Interviewer: The target is a DUF1311 domain-containing protein from Gluconacetobacter.

Target sequence: MLSQRRKSSAFRAMFLLALLGGMASAHAQHMNAADAPCRAMTQNHPLVACLAAAEKQADLQRASTYRQITDAVTSQTRMELDRSERAWTAYRDAFCDTEYDSFAGGSGGPPARLACLEALTRHHIADLQTAFHWRVEKFGGTALSNTP

Starting antibody Fv: VH: DVQLQESGPSLVKPSQTLSLTCSVTGDSISNSVVSWIRKFPGNRLEYMGYVDYDGQANYNPSLKSRISITRDTSKNQYYLDLNSVTTEDTATYYCANGRFKYWGQGTLVTVSA VL: DIVLTQSPATLSVTPGNSVSLSCRASQSIYEFLHWYQQKSHESPRLLIKYTKTLMSGIPSRFSGSGSGTDFTLSINSVETEDFGMYFCQQGVDEPKTFGGGTKLEIK

A model of the two together, with the target as the first chain:
């Protein structure tokens, strides 16, 4: 009884989001997520511009976070992290290509891709911080052994 | 993988309708998005339009109401109709998927009196 | 419409040398610039998507760079199989448009 009510509540929330989303279905695209950037933009050109900036900023933050982590780990751990980062980048790009494809080359494709790239990058930053924040705090930025 | 092949007449008279077929084979064929692109003499490429998974078409405004792109999902065929052609419509016509990764071999259509 | 201007129109090169092909957009297309190769009597072949992402099966001597309005396709150590037409294409704004092409030829 309670588990069915919880499932019904999730279903009703999903249904309500679809109604508020207009032409887009609830949970259809990253650009429509509650935490998506640029949601105030209603015109395609400003939306693409806003999302392009958000994606660029997320990638800059990812690169900075990643550098702080690699400065705080051994060279062997860095090699393994580099392999993981390349695999994640390939995954992100391939996944967001599929979201782009759902628009069949129409004008919704570019904002959908950019929003997807931003979101997956922001989630990846959180994962990197979850895994390695403690090392960055203890060893990051330090040159305690600043001789080669 | 996806394969596309154009077919239709190689010669069309001015003022007539140019009609071409794109036959698609490969995985997930019924969900394919097909675009039409043409290459004019002198190597200029022009995107003409597409038809999507729902049968909705989007056209280059330069072709306005002269163009129709339709499909028959039971045959995995996609159709281009271009009305009221002139000699300026002489080109090699290609069909491609929506991301232009897979292209047909192209078919030259000459519009001549 | 977004106009893509490719230069030079023709580029003559001796195999083994490196070349760069230019594509300029009339307005920002961000990273949504794609490159195609078309050899004589063949269909266009997608080489690079999203400015710099090399398609599977394309030799690593090909690379792409740029953003916004200025884009470059580079071929390091041109091989005889590389001769043909090269087109850039934008898909950020409708209608999708192609550049006028660069012919890469021997010598």
């Amino acid at each position: 009884m309670l588990s069915q009510r919880r499932k019904s509540s999730a279903f009703r929330a999903m249904f309500l989001l679809a109604l508020l989303g207009g032409m887009a279905s609830a949970h259809a695209q990253h650009m429509n997520a509650a935490d998506a950037p640029c949601r105030a933009m209603t015109q395609n050109h400003p939306l693409v511009a806003c999302l392009a900036a958000a994606e660029k900023q997320a990638d800059l933050q990812r690169a900075s976070t990643y550098r702080q982590i690699t400065d705080a780990v051994t060279s062997q751990t860095r090699m393994e992290l580099d392999r993981s980062e390349r695999a994640w980048t390939a995954y992100r790009d391939a996944f967001c290509d599929t979201e782009y494809d759902s628009f069949a080359g129409g004008s919704g494709g570019p904002p959908a891709r950019l929003a997807c790239l931003e979101a997956l990058t922001r989630h990846h930053i959180a994962d990197l911080q979850t895994a390695f924040h403690w090392r960055v705090e203890k060893f990051g930025g330090t040159a305690l052994s600043n001789t080669p | 993988d996806v394969q596309l092949q154009e077919s239709g007449p190689s010669l069309v008279k001015p003022s007539q309708t140019l009609s071409l077929t794109c036959s698609v084979t490969g995985d997930s064929i019924s969900n394919s998005v097909v675009s039409w692109i043409r290459k004019f003499p002198g190597n200029r490429l022009e995107y003409m339009g597409y038809v999507d998974y729902d049968g909705q078409a989007n056209y280059n405004p330069s072709l306005k109401s002269r163009i129709s792109i339709t499909r028959d999902t039971s045959k995995n065929q996609y159709y281009l109709d271009l009305n009221s052609v002139t000699t300026e419509d002489t080109a090699t016509y290609y069909c491609a998927n929506g991301r232009f990764k897979y292209w047909g071999q192209g078919t030259l259509v000459t519009v001549s009196a | 419409d977004i106009v893509l201007t490719q230069s030079p129109a023709t580029l003559s090169v001796t195999p083994g040398n490196s070349v760069s092909l230019s594509c300029r957009a009339s307005q920002s297309i961000y990273e949504f610039l794609h490159w195609y190769q078309q050899k004589s009597h063949e269909s266009p072949r997608l080489l690079i998507k999203y400015t710099k992402t090399l398609m599977s099966g394309i030799p690593s001597r090909f690379s792409g760079s740029g953003s916004g309005t200025d884009f470059t396709l580079s071929i390091n150590s041109v091989e005889t199989e590389d001769f043909g037409m090269y087109f850039c294409q934008q898909g950020v704004d409708e209608p999708k448009t192609f550049g006028g092409g660069t012919k890469l030829e021997i010598k």

Designer: All structures and outcomes here are model predictions, untested by experiment.

Interviewer: Numbering each chain sequentially, what happens with light Tyr30 to Leu and light Asp93 to Gly?

Designer: The pair is predicted to be damaging. In the starting design, our reference, light Tyr30 in CDR-L1 rests against the target's helical Val48, Ala49 and Ala52, while light Asp93 in CDR-L3 hydrogen-bonds to the target's His45. The variant has no reliable pose, and either mutation could be responsible.

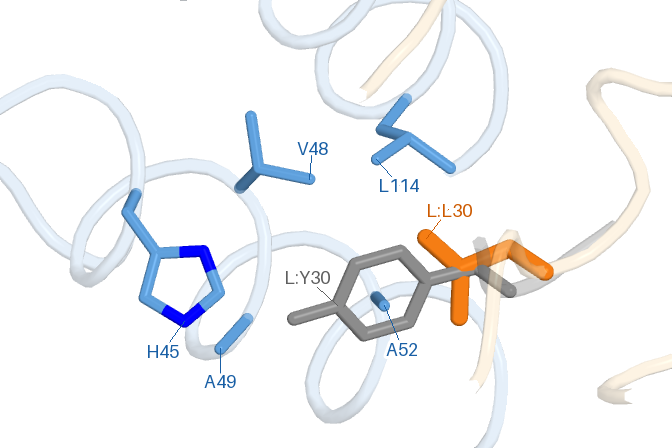
Light Tyr30 to Leu near target Val48, Ala49 and Ala52, with the old side chain gray, the new one orange and target residues blue. Dashes in these pictures mark polar contacts in a single prediction; the description keeps to bonds found in a majority of the models.

Interviewer: What about heavy Asp52 to Phe with light Phe32 to Trp?

Designer: This variant is far less likely to bind, by the model. Heavy Asp52 in CDR-H2 only grazes the target's Ala104, but light Phe32 in CDR-L1 lies against the target's Pro110 and Leu114. Either larger side chain might crowd the interface, though no dependable pose shows it.

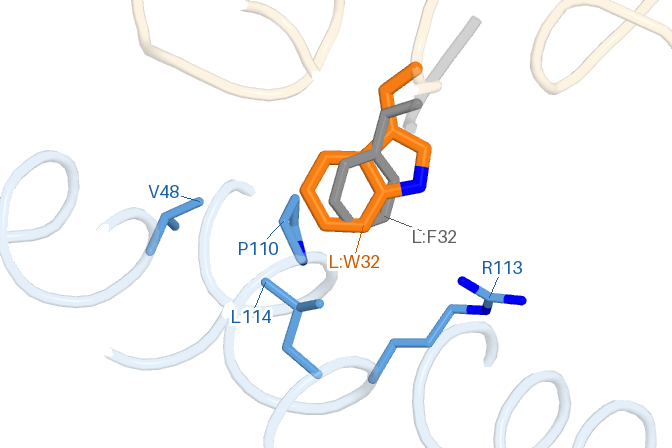
Light Phe32 to Trp near target Pro110, Arg113 and Leu114.

Interviewer: And heavy Arg99 to His with light Lys96 to Leu?

Designer: They are predicted to be neutral. Heavy Arg99 in CDR-H3 forms salt bridges with the target's Asp97 and Asp101; histidine just leans on Asp101. In CDR-L3, light Leu96 still touches the target's Gly105 but lacks lysine's hydrogen bond to its backbone. New contacts from light Phe32, His34 and Lys49 to the target's Tyr100 may compensate.

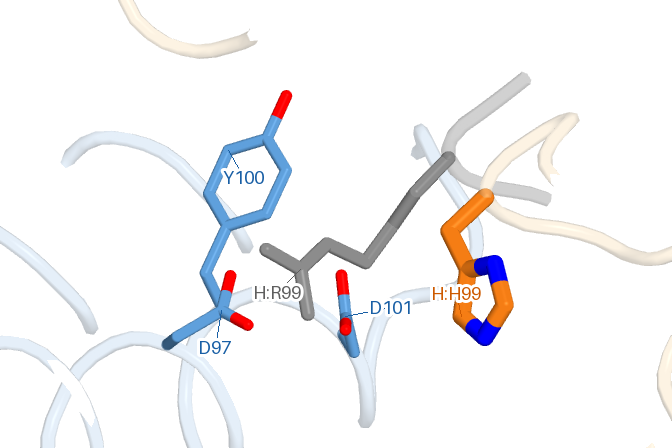
Heavy Arg99 to His near target Asp97, Tyr100 and Asp101.

Interviewer: How do light Phe32 to Val and light Gly91 to Arg fare?

Designer: They are predicted to destabilize the complex severely. Valine removes the ring that meets the target's Pro110, and arginine adds charged bulk where glycine skims the target's Tyr100 and Pro110. Either could explain why the model cannot place this variant reliably.

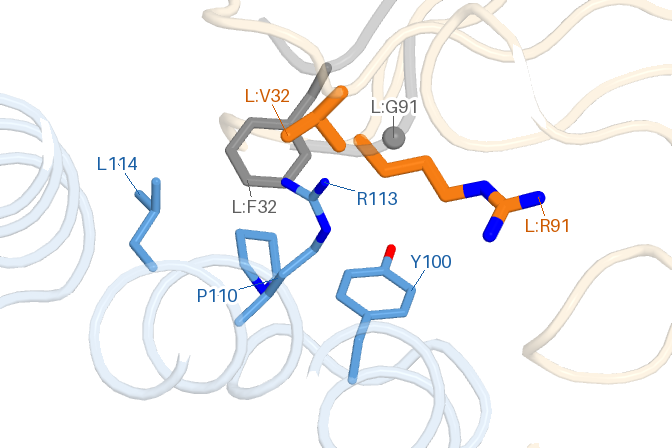
Light Phe32 to Val and light Gly91 to Arg near target Tyr100 and Pro110.

Interviewer: Take heavy Arg99 to Asn with light Glu94 to Pro.

Designer: That combination is predicted to be tolerated, with no clear gain. Heavy Asn99 only brushes the target's Asp101, and light Pro94 in CDR-L3 loses glutamate's faint contact with the target's loop from Gly105 to Ser107. Light Tyr50 trades its hydrogen bond to the target's Asp97 for contact with Tyr100. Again, the arginine's salt bridges look dispensable.

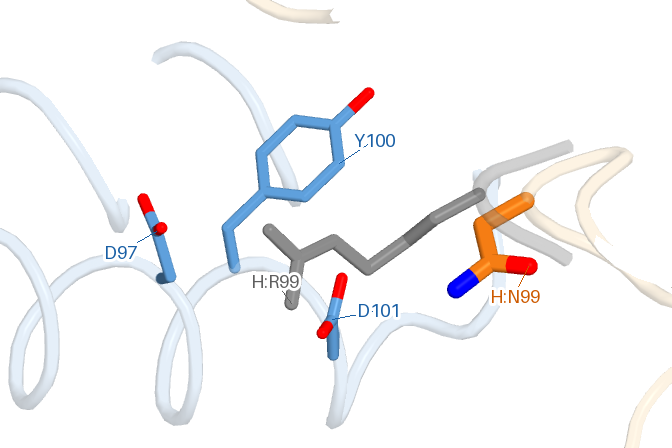
Heavy Arg99 to Asn near target Asp97, Tyr100 and Asp101.

Interviewer: What does heavy Asp52 to Asn do alone?

Designer: It is predicted to be neutral. Its marginal contact with the target's Ala104 disappears, as do heavy Arg99's salt bridge to the target's Asp97 and light Lys96's packing against the target's Gly105. The charge at this peripheral position seems unimportant.

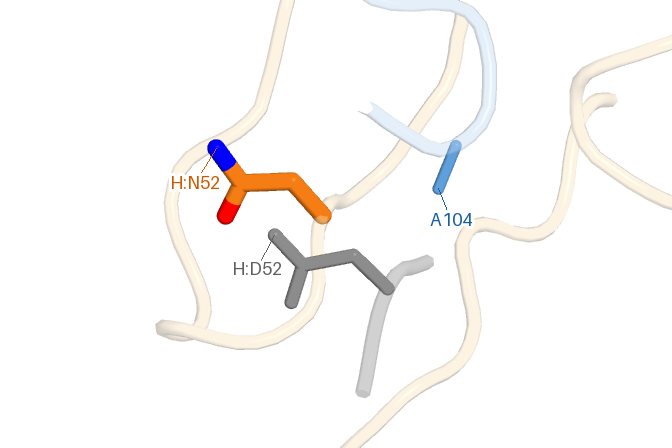
Heavy Asp52 to Asn near target Ala104.

Interviewer: And heavy Arg99 to Gly with light Glu94 to Val?

Designer: The model makes this variant less likely to bind. The pose shifts, heavy Gly99 merely grazes the target's Gly105, and light Val94 makes no lasting contact. Light Tyr50 also loses its hydrogen bond to the target's Asp97. Glycine may loosen CDR-H3, but the valine could equally be the cause.

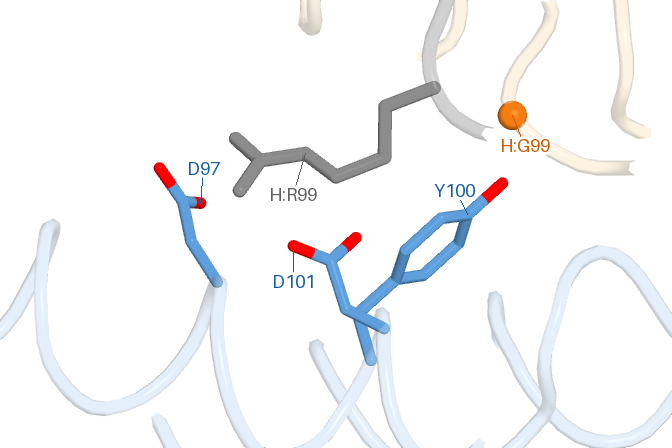
Heavy Arg99 to Gly near target Asp97, Tyr100 and Asp101.

Interviewer: What comes of light Val92 to Asn?

Designer: It is predicted to be deleterious. This CDR-L3 valine sits against the target's Pro110, whereas asparagine hardly reaches Pro110 or Val48. Heavy Arg99 and light Tyr50 also lose their polar links to the target's Asp97. A polar amide probably suits that hydrophobic patch poorly.

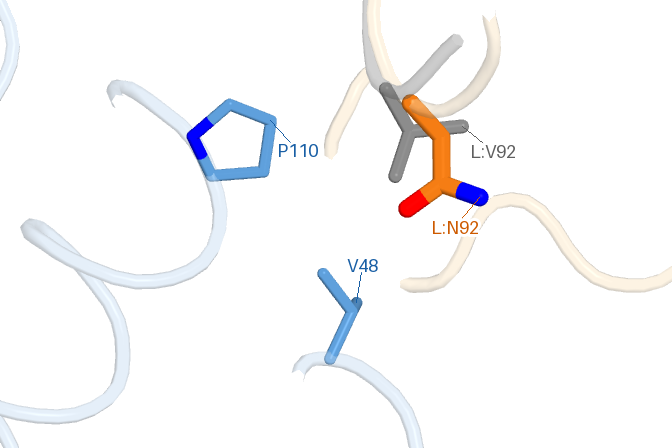
Light Val92 to Asn near target Val48 and Pro110.

Interviewer: How about heavy Asp52 to Leu with light Lys96 to Gln?

Designer: The predicted effect is neutral. Heavy Leu52 just skims the target's Ser102. Light Gln96 keeps the hydrogen bond to the target's Gly105 backbone and adds one to Ala104, while light Phe32, His34 and Tyr50 engage the target's Tyr100. Extra contacts evidently don't guarantee a better prediction.

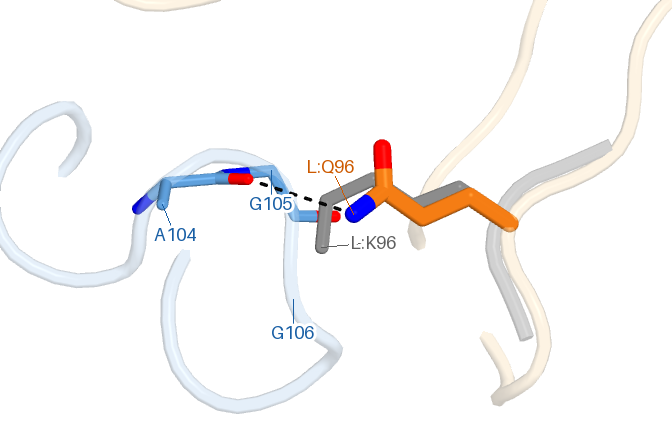
Light Lys96 to Gln near target Ala104, Gly105 and Gly106, with the old binder laid onto the new pose.

Interviewer: And light Glu94 to Pro by itself?

Designer: Alone, it is predicted to be damaging. Its faint contact with the target's loop goes, light Lys96 stops packing against the target's Gly105, and light Tyr50 loses its bond to the target's Asp97. Proline might distort CDR-L3, but the contacts don't explain why it is tolerated alongside heavy Asn99.

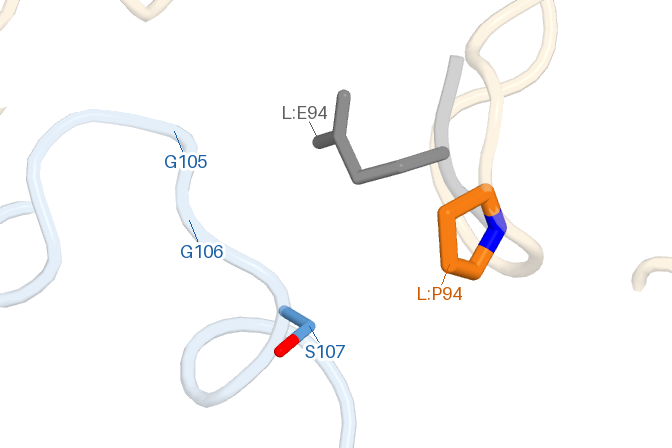
Light Glu94 to Pro near target Gly105, Gly106 and Ser107.

Interviewer: What about light Tyr30 to Arg with light Phe32 to Leu?

Designer: Predicted binding becomes much less likely. Both CDR-L1 rings go, one from the target's Val48, Ala49 and Ala52, the other from its Pro110 and Leu114, and no trustworthy pose remains. These nonpolar surfaces may prefer aromatic partners, though the two effects can't be separated.

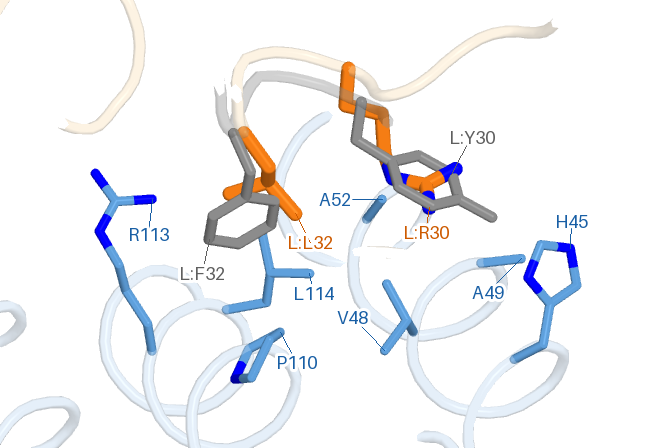
Light Tyr30 to Arg and light Phe32 to Leu near target Val48, Ala52, Pro110 and Leu114.

Interviewer: And heavy Tyr53 to Phe with light Phe32 to Ile?

Designer: These are predicted to be strongly deleterious. Heavy Tyr53 in CDR-H2 has no consistent target contact in the reference, so suspicion falls on light Ile32, whose branched shape may fit the target's Pro110 and Leu114 poorly. Without a reliable pose, that remains an inference.

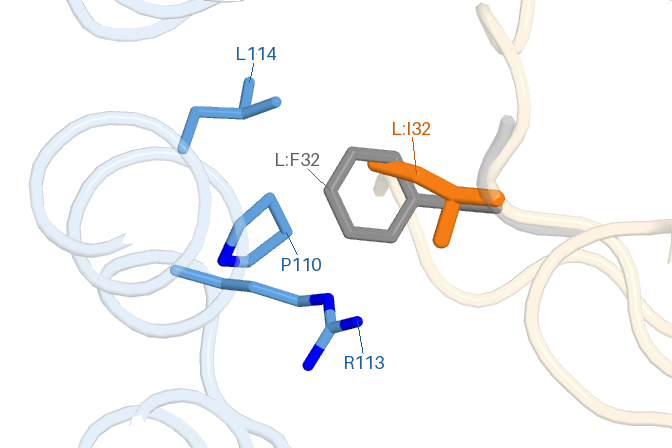
Light Phe32 to Ile near target Pro110, Arg113 and Leu114, with the variant laid onto the earlier design's pose.

Interviewer: What happens with light Tyr50 to Asn?

Designer: It is predicted to be beneficial, and this variant becomes the reference. The CDR-L2 tyrosine hydrogen-bonds to the target's Asp97 and leans on Arg113; asparagine instead meets Tyr100. Light Phe32 now reaches that target tyrosine too, and light Lys49 in the framework gains a salt bridge to the target's Asp101, although heavy Arg99 loses its bridge to Asp97. The gain may come from this reseating.

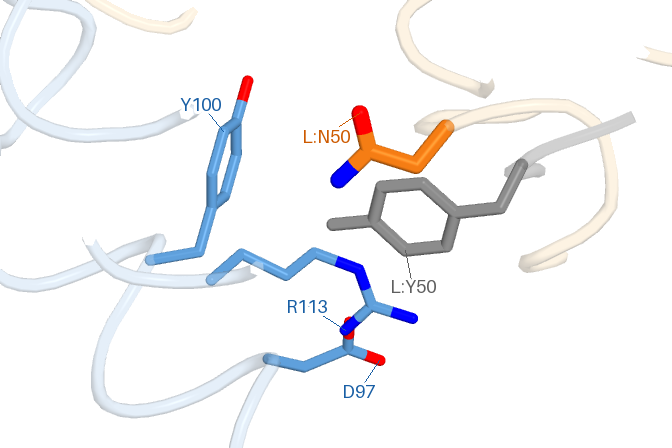
Light Tyr50 to Asn near target Asp97, Tyr100 and Arg113.

Interviewer: From there, what about light Phe32 to Gln?

Designer: It is predicted to destabilize the complex greatly. Phenylalanine now contacts the target's Tyr100, Pro110, Arg113 and Leu114; glutamine keeps only Pro110 and Arg113. Light Val92 also leaves the target's Pro110, and light Glu31 loses a salt bridge to Arg113. New hydrogen bonds elsewhere don't compensate. This lone mutation is the clearest evidence that the ring matters.

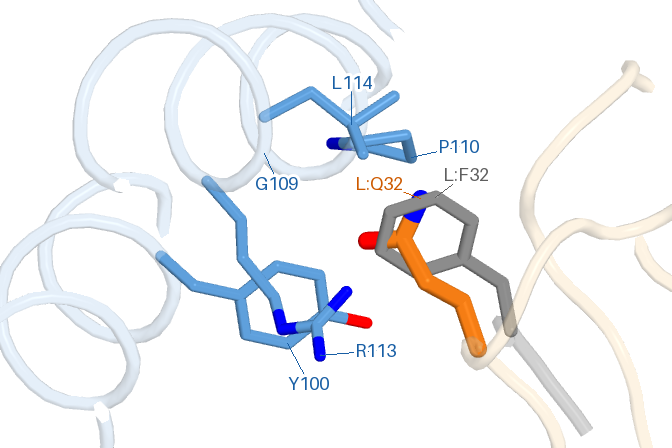
Light Phe32 to Gln near target Tyr100, Pro110, Arg113 and Leu114.

Interviewer: And heavy Val33 to Ala with heavy Arg99 to Asn?

Designer: Together they are predicted to be advantageous, and both enter the reference. In CDR-H1, alanine grazes the target's Ala104 just as valine does. Heavy Asn99 gives up the salt bridge to the target's Asp101 and only brushes Ala104 and Gly105. The contacts don't explain the gain, and neither mutation can be credited alone.

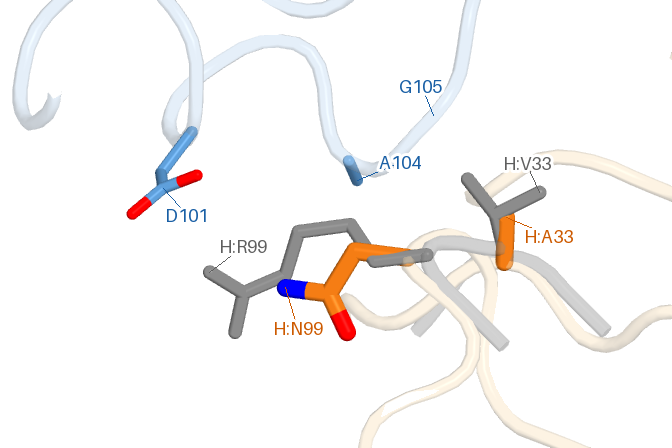
Heavy Arg99 to Asn and heavy Val33 to Ala near target Asp101, Ala104 and Gly105.

Interviewer: What about light Asn50 to Phe with light Asp93 to Leu?

Designer: The pair is predicted to stabilize the complex, and both are kept. Light Phe50 spreads across the target's Asp97, Tyr100 and Arg113, where asparagine meets only Tyr100. Light Leu93 settles against the target's His45, which aspartate by now scarcely reaches. Heavy Asn99 gains a hydrogen bond to the target's Asp101 as light Lys49 loses its salt bridge there. Broader nonpolar packing plausibly helps, though either mutation could supply the benefit.

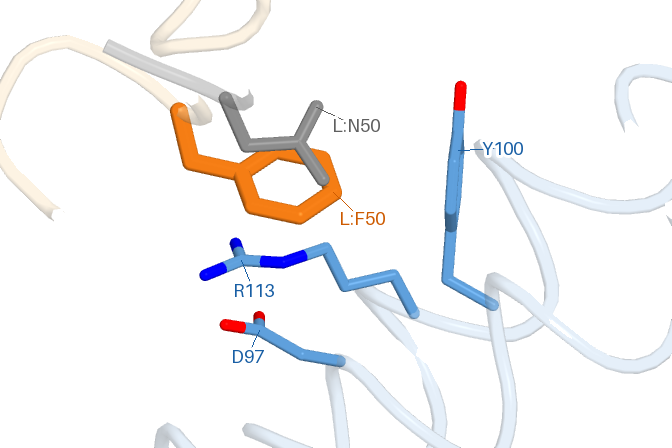
Light Asn50 to Phe near target Asp97, Tyr100 and Arg113.

Interviewer: Which design is best overall?

Designer: That last variant, with heavy Ala33 and Asn99 and light Phe50 and Leu93. It has a confidently modelled interface and is predicted to be far more likely to bind than the start.

Final sequence: VH: DVQLQESGPSLVKPSQTLSLTCSVTGDSISNSAVSWIRKFPGNRLEYMGYVDYDGQANYNPSLKSRISITRDTSKNQYYLDLNSVTTEDTATYYCANGNFKYWGQGTLVTVSA VL: DIVLTQSPATLSVTPGNSVSLSCRASQSIYEFLHWYQQKSHESPRLLIKFTKTLMSGIPSRFSGSGSGTDFTLSINSVETEDFGMYFCQQGVLEPKTFGGGTKLEIK

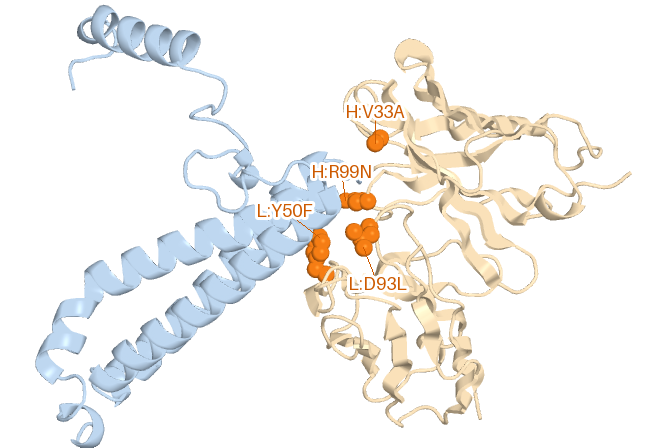
The whole final complex, target pale blue and binder pale orange, with side chains that differ from the start as orange spheres.

Interviewer: So what does this target want from a binder?

Designer: The predictions favor aromatic and nonpolar packing on its helices, mostly from the light chain. Light Phe32 covers the target's Tyr100, Pro110, Arg113 and Leu114, and every variant replacing it fares much worse. Light Val92 adds hydrophobic contact with the target's Pro110, and light Tyr30 covers its Val48 and Ala52. The best design also puts light Phe50 against the target's Tyr100 and light Leu93 against its His45, although those two are only tested together.

Around these, light Lys49 forms a salt bridge with the target's Asp97, heavy Asn99 hydrogen-bonds to its Asp101, and heavy Tyr53 rests on its Ala104. Light Lys96 bonds to the target's Gly105 backbone, as glutamine also can, and heavy position 99 needs no positive charge. The predictions argue against replacing light Phe32 or making light Val92 polar, and they favor caution with light Tyr30 and Glu94.